Side-chain swaps in an antibody Fv against a histidine phosphatase family protein

The target was a histidine phosphatase family protein from Lachnospiraceae, possibly a single domain of it: MTGKHRVILIRHVKTEYNETKRISGQADIAILQDTALEFIDDFTGVIYSSPLKRCRQTLEKLCPKLLDSVVYDSRLTERCMGIFEGNKQFEMQQKFPEYFIKGKLNVFKTVPEGEVFSEFYERVYSFYLDRLAKAEKNVLVCAHNQTLKVLKAILFQDEITLDYWDKNNFENGKMYEYYFE

The starting Fv, with each chain numbered sequentially, was: VH: DVQLQESGPSLVKPSQTLSLTCSVTGDSRKGPVWSWIRKFPGNRLEYMGYVLYWGDAKYNPSLKSRISITRDTSKNQYYLDLNSVTTEDTATYYCANLLRDYWGQGTLVTVSA VL: DIVLTQSPATLSVTPGNSVSLSCRASQSVSDKLHWYQQKSHESPRLLIKFAKILQSGIPSRFSGSGSGTDFTLSINSVETEDFGMYFCQQLRTMLVTFGGGTKLEIK

The predicted pose of the binder on its target:
């Protein structure tokens, strides 16, 4: 029994919606083309990704030689944000203050036409259970800010509180590396 | 270490509500999912349902109209309410965090006139 | 709903002999099946995760096999401490279910 395996979490490269502080959700927005990443074509392990365009395009820049081996899984898609999608967060706070606490989205409330947080959590948990829970191989997961916050909490068996949510942001295009036994 | 302790009445009359508390103590009180399970006198286990840290719950369909699982995160307590009990609800009741394989000691509740 | 049927309901065995306990699911659960042991006056104890993964501290005489709908827990050379109840649990979703159990007892 050799023990340890590495999990790398990466949030997709910045998009125009990130630049303009618009809520993306499941809108299929492309990455900004002038972004450069260092290649990781020597990665050994399994690569999972959200099927959304911005994640596919991030992997095209990150590991072009490994694209045929990527496993796309729709359970990694960003939380659907309903009528907030495409709008600036500040404007949504002004128009719909009941969904915000101290200037930050209350993720436990469901935006109209959006995804219930528990349902979002459960599909990410299902991904974890199928793909990560018994894995002894190194893994890379390319996904979105909210998806990765949920997945990280599951991996560490942490509570998801508003404080957790505020303190665990993933930066666009950055790899976060964790080791598990 | 994490400790789970069930508390509540050991005897409940038919048609009443059975109410139990799970108190969680120790350094690792973390966990998104908390469950209630019961063991009948014939040694059969039944999963009753869970509550998530943020308050949402899901229940075994066979209990759905009678069960409520709630929590108070400021007290690290998780609650089971089972309405309209009958003698068929006599069982040992456990709270658990199944992901971590943490179980309480169990508390026997007898439903009898 | 996924129903787990365990057989036999009771299994009598002389210590030193080997046994197999069966769990059948009403629909595929892939490898999403755990095995638990429960001795008298104790809480359940996890033996095997995901059909086949033996948990730390569990003797190597325990093993699991199967996938889909048919699962087996095997105990090679049963010891006196192994007597008790054995349950399978499916976890295809977060709302899990247990099998009816197999009682392992001394012959």
């Amino acid at each position: 029994m050799t023990g340890k395996h590495r999990v790398i979490l990466i949030r997709h490269v910045k998009t125009e919606y990130n630049e303009t502080k618009r809520i993306s959700g499941q809108a299929d927005i492309a990455i900004l083309q002038d972004t450069a990443l260092e290649f990781i074509d020597d990665f050994t392990g399994v690569i999972y990704s959200s099927p959304l365009k911005r994640c596919r395009q991030t992997l095209e820049k990150l590991c072009p030689k490994l694209l045929d081996s990527v496993v796309y899984d729709s359970r990694l898609t960003e939380r659907c944000m309903g009528i907030f999608e495409g709008n600036k967060q500040f404007e949504m706070q002004q128009k719909f203050p009941e969904y915000f606490i101290k200037g930050k989205l209350n993720v436990f409330k469901t935006v109209p036409e959006g995804e219930v947080f528990s349902e979002f959590y459960e599909r990410v948990y299902s991904f974890y259970l199928d793909r990560l829970a018994k894995a002894e191989k190194n893994v890379l997961v390319c996904a979105h800010n909210q998806t990765l916050k949920v997945l990280k909490a599951i991996l560490f068996q942490d509570e998801i509180t508003l404080d957790y949510w505020d303190k665990n942001n993933f930066e666009n295009g950055k790899m976060y590396e964790y080791y598990f036994e | 270490d994490v400790q789970l302790q069930e508390s509540g009445p050991s005897l409940v009359k038919p048609s009443q509500t059975l109410s139990l508390t799970c108190s969680v103590t120790g350094d690792s009180r973390k966990g998104p999912v908390w469950s209630w399970i019961r063991k009948f006198p014939g040694n059969r286990l039944e999963y009753m349902g869970y509550v998530l840290y943020w308050g949402d719950a899901k229940y075994n369909p066979s209990l759905k109209s009678r069960i409520s699982i709630t929590r108070d995160t400021s007290k690290n307590q998780y609650y089971l309410d089972l309405n309209s009990v009958t003698t068929e609800d006599t069982a040992t009741y456990y709270c658990a965090n199944l992901l971590r394989d943490y179980w309480g000691q169990g508390t026997l509740v007898t439903v009898s006139a | 709903d996924i129903v787990l049927t365990q057989s036999p309901a009771t299994l009598s065995v002389t210590p030193g002999n080997s046994v197999s306990l069966s769990c059948r699911a009403s629909q595929s659960v892939s490898d999403k099946l755990h095995w638990y042991q429960q001795k008298s006056h104790e809480s359940p104890r996890l033996l095997i995760k995901f059909a086949k993964i033996l948990q730390s501290g569990i003797p190597s005489r325990f093993s699991g096999s199967g996938s889909g709908t048919d699962f087996t827990l095997s105990i090679n050379s049963v010891e006196t401490e192994d007597f008790g109840m054995y349950f399978c649990q499916q976890l295809r979703t977060m709302l899990v279910t247990f099998g009816g159990g197999t009682k392992l007892e001394i012959k």

Every structure and binding outcome described here was predicted by computation rather than measured.

Trial 1. Heavy-chain Y53N was paired with light-chain K32L. In CDR-H2, Y53 had rested against target E159 and T161; in CDR-L1, K32 had contacted target L129 and formed a salt bridge with D130. The pair was predicted to improve binding and became the baseline. N53 stayed against E159 and hydrogen-bonded to the I160 backbone, while L32 kept only the L129 contact. An amide plausibly suited the exposed loop backbone, and leucine its nonpolar neighbor, but neither swap could be credited alone.

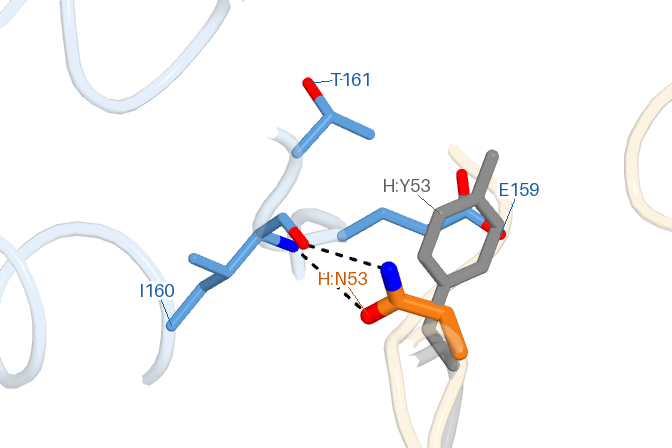
Heavy-chain Y53N near target E159, I160 and T161, with the old side chain in gray, the new one in orange and target residues in blue. Throughout, dashed lines are the polar contacts of just the one model drawn; the text counts only contacts that most of the models share.

Trial 2. Heavy-chain P32N replaced a CDR-H1 proline that lay against target Y121. The variant came out ahead in the prediction and was carried forward. N32 hydrogen-bonded to the backbone of target D158 and I160 and nestled against E159 and I160, while heavy-chain N53 gave up its bond to I160. Asparagine probably helped by gripping the loop with hydrogen bonds that proline could not make.

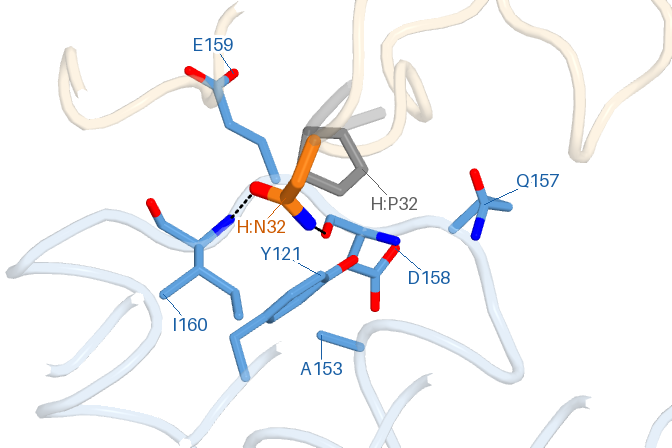
Heavy-chain P32N with target Y121 and the Q157 to I160 loop.

Trial 3. Heavy-chain R100L changed a CDR-H3 arginine that leaned on target Q157. The calculation disfavored it, and the baseline stood. L100 found no lasting partner. Heavy-chain L52 and L98 gained contacts with target Y121 and Y125, respectively, but heavy-chain L99 left Q157 and light-chain M94 left Y121. The long, polar arginine may have helped hold CDR-H3 against Q157.

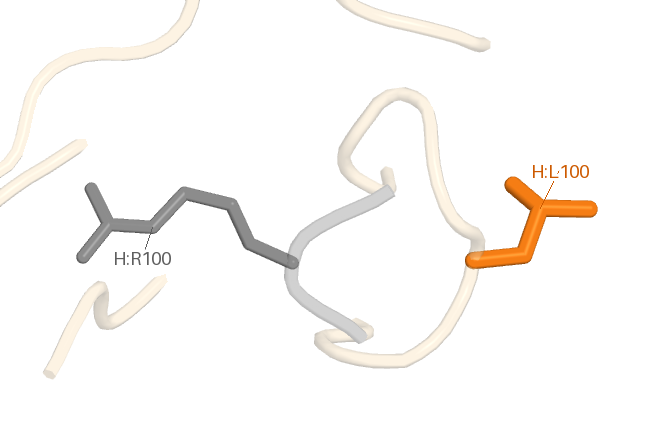
Heavy-chain R100L, with the old binder laid onto the new pose and no target residue near enough to be drawn.

Trial 4. Heavy-chain V33L was combined with light-chain M94E. V33 had only grazed target Y121, whereas M94, in CDR-L3, lay across the helical residues Y121, E122 and Y125. By the model, this variant was far less likely to bind, and it was dropped. No reliable complex emerged, so new contacts could not be read. Placing a carboxylate beside E122 and two aromatic rings was a plausible cause, although V33L could have contributed.

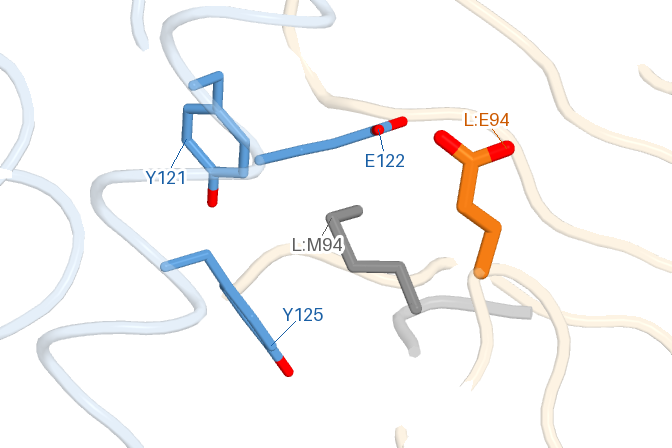
Light-chain M94E near target Y121, E122 and Y125, with the variant laid onto the earlier design's pose.

Trial 5. The swaps were heavy-chain L52I and light-chain F50W. L52 had brushed target S118, and F50, in CDR-L2, had covered target L129, A133 and K134. Together they were predicted to impair binding severely and were not kept. I52 remained marginal to the interface. W50 retained A133 and K134 but lost L129, as did light-chain L91. The larger ring may have disturbed the neighboring packing, though an effect of the branched isoleucine could not be excluded.

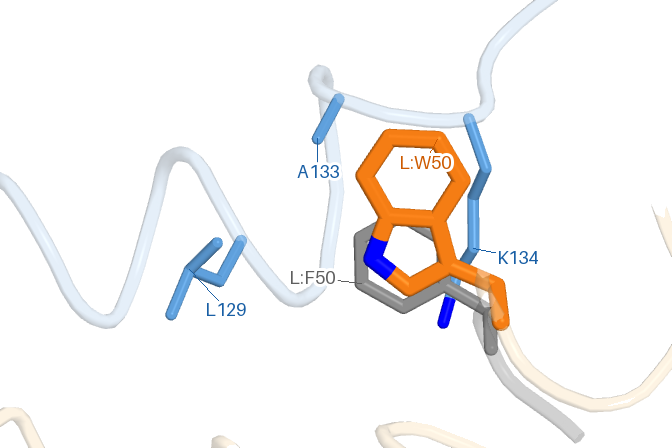
Light-chain F50W with target L129, A133 and K134.

Trial 6. Heavy-chain D56L altered a CDR-H2 aspartate that sat against target S118 and hydrogen-bonded to it. The design fell far behind in the prediction and was discarded. L56 still touched S118 but could not bond to it, and light-chain D31 lost its packing against target K134. The serine appeared to need a polar partner, for which nonpolar contact was a poor substitute.

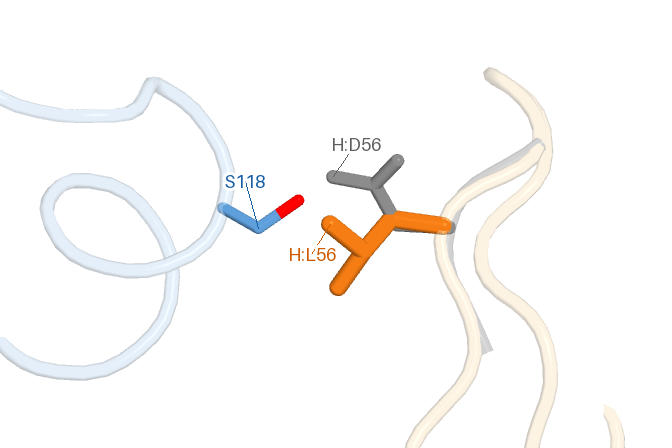
Heavy-chain D56L beside target S118.

Trial 7. Heavy-chain G31A accompanied light-chain L91I. G31, in CDR-H1, had shared a backbone hydrogen bond with target Q157, and L91, in CDR-L3, had pressed against target L129. The combination was computed to be unfavorable, leaving the baseline in place. A31 had no persistent target contact, and I91 scarcely reached L129. The added methyl may have hindered a backbone shape open to glycine, and the shifted branch may have loosened the leucine pairing; either could have explained the result.

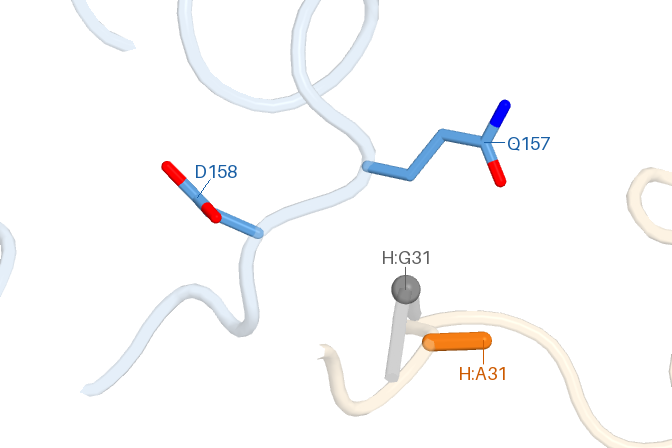
Heavy-chain G31A near target Q157 and D158.

Trial 8. Light-chain F50Y added a hydroxyl to the ring that covered target L129, A133 and K134. Predicted binding was essentially unchanged, and phenylalanine was retained. Y50 kept A133 and K134 but not L129. A ring of similar size therefore seemed acceptable, and the loss of this position's L129 contact was unlikely, by itself, to explain trial 5.

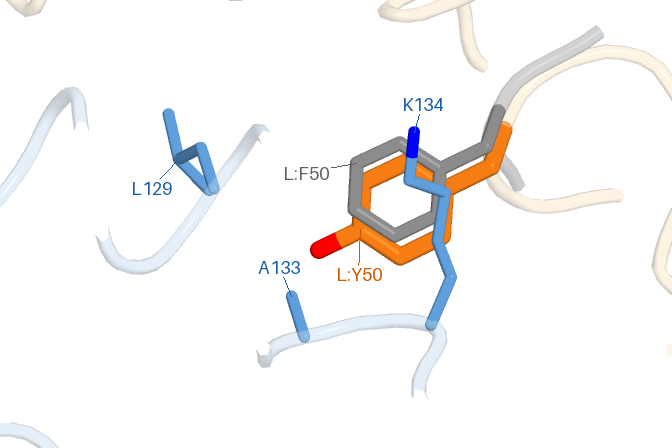
Light-chain F50Y with target L129, A133 and K134.

Trial 9. Heavy-chain N53K replaced the asparagine lying against target E159. The model rated the variant less likely to bind, so N53 stayed. K53 preserved the contact and added a salt bridge to E159, and the contacts thus did not explain the decline. An exposed ion pair may have returned too little to offset desolvating and ordering a lysine.

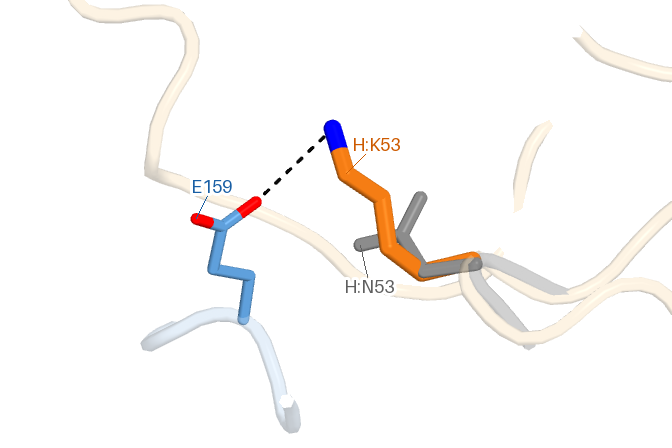
Heavy-chain N53K beside target E159.

Trial 10. Light-chain D31E lengthened a CDR-L1 acid that touched target K134 and formed a salt bridge with it. The calculation was indifferent to the swap, which was not adopted. E31 reproduced both interactions, presumably because the flexible lysine could accommodate either length.

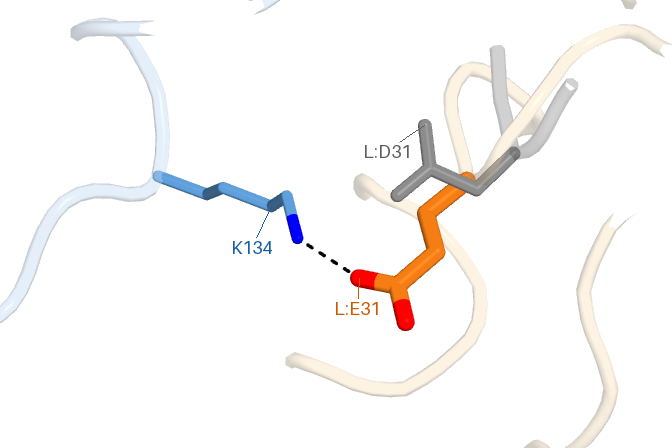
Light-chain D31E beside target K134.

Trial 11. Heavy-chain R29H/V33M changed two positions in the CDR-H1 region. R29 had lain against target F156 and paired with D158, while V33 had grazed target Y121. The variant came out about level in the prediction, and the baseline was unchanged. H29 lost both partners and only skimmed E159, whereas M33 reached Y125. Heavy-chain L52 gained contact with Y121 as light-chain M94 lost it. Gains may have offset losses, or the arginine's contacts may have mattered little.

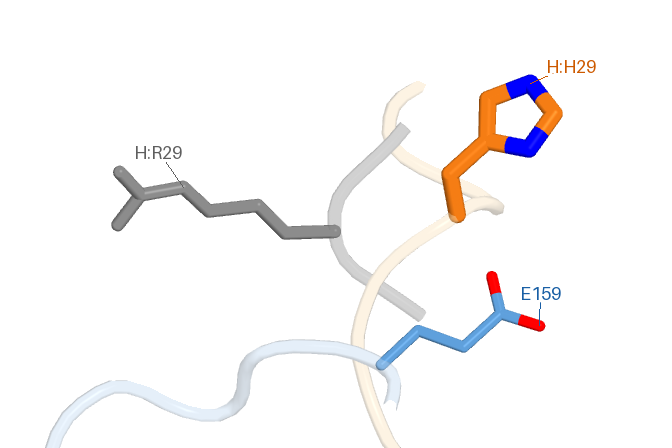
Heavy-chain R29H near target E159, with the old binder laid onto the new pose.

Trial 12. Light-chain F50E put an acid in place of the ring over target L129, A133 and K134. The swap was computed to be strongly unfavorable and was rejected. E50 made only glancing contact with all three, formed no salt bridge with K134, and light-chain L91 again lost L129. Taken with trials 5 and 8, this suggested that the site preferred a medium-sized aromatic ring, which may also have helped keep L91 seated.

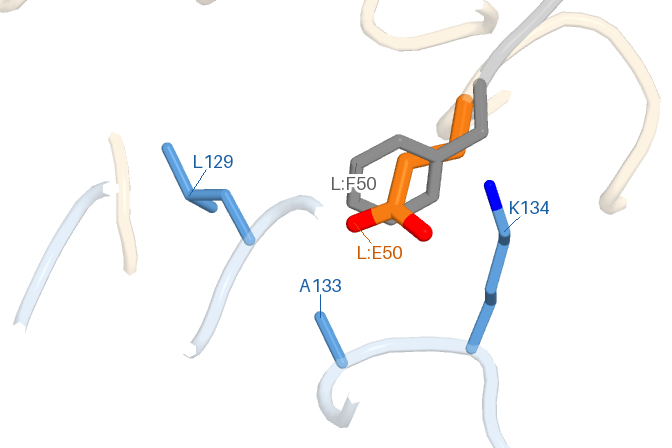
Light-chain F50E with target L129, A133 and K134.

Trial 13. Heavy-chain R29M/W54R was tested next. R29 had engaged target F156 and D158; W54, in CDR-H2, had lodged among target F108, F117, Y121 and I160 and hydrogen-bonded to S118. The calculation heavily disfavored the pair, which was set aside. The model could not place the variant on the target with any certainty. Because R29 had been replaced without net cost in trial 11, a charge in the tryptophan's hydrophobic site was the likelier cause, though that swap was not tested alone.

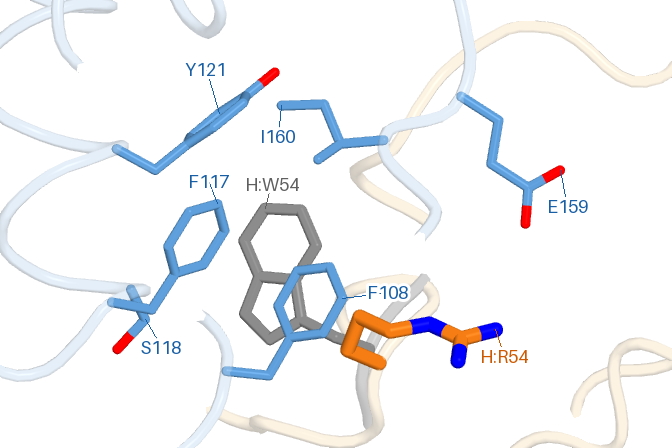
Heavy-chain W54R among target F108, F117, S118, Y121, E159 and I160.

Trial 14. Heavy-chain L99R changed a CDR-H3 leucine that contacted target Y125 and Q157. The variant was about as likely to bind, by the model, and leucine was kept. R99 held both contacts, reached Y128 and I154, and hydrogen-bonded to Y128 and the I154 backbone. These additions brought no predicted gain, perhaps because partly burying a charge cost as much as they returned.

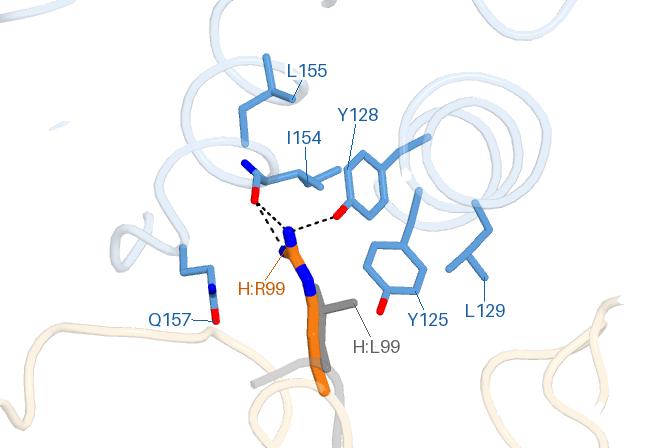
Heavy-chain L99R with target Y125, Y128, I154 and Q157.

The best design overall came from trial 2 and carried heavy-chain P32N/Y53N and light-chain K32L. It was predicted to be far more likely to bind than the starting Fv, and its interface was modelled with confidence. Its sequence was: VH: DVQLQESGPSLVKPSQTLSLTCSVTGDSRKGNVWSWIRKFPGNRLEYMGYVLNWGDAKYNPSLKSRISITRDTSKNQYYLDLNSVTTEDTATYYCANLLRDYWGQGTLVTVSA VL: DIVLTQSPATLSVTPGNSVSLSCRASQSVSDLLHWYQQKSHESPRLLIKFAKILQSGIPSRFSGSGSGTDFTLSINSVETEDFGMYFCQQLRTMLVTFGGGTKLEIK

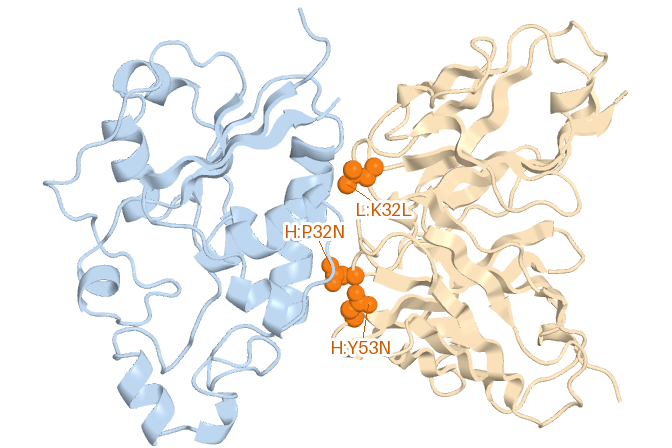
The final complex, with the target in pale blue, the binder in pale orange and the side chains that differ from the start as orange spheres.

For this target, the predictions favored a binder that combined polar recognition of the Q157 to I160 loop with nonpolar packing on the nearby helices. At the loop, they favored a backbone-binding asparagine at heavy-chain 32, arginine over leucine at 100, asparagine over lysine at 53 and, less certainly, glycine at 31. Around target S118, they favored a hydrogen-bond acceptor at heavy-chain 56 and probably tryptophan at 54, filling the adjacent hydrophobic site. Heavy-chain Y50 and K58 supplied polar partners for target E122 but were never varied.

On the light chain, the predictions favored phenylalanine or tyrosine at 50, over target A133 and K134, and accepted either acid at 31. Leucines at 32 and 91 against target L129, and methionine at 94 against Y121 and Y125, belonged to the preferred design, though each was changed only as part of a pair. The changes to avoid, by the model, were charges in place of hydrophobic contacts at light-chain 50 and probably at light-chain 94 and heavy-chain 54, a nonpolar side chain at heavy-chain 56, and possibly a larger ring at light-chain 50. An extra salt bridge or hydrogen bond did not by itself ensure better predicted binding.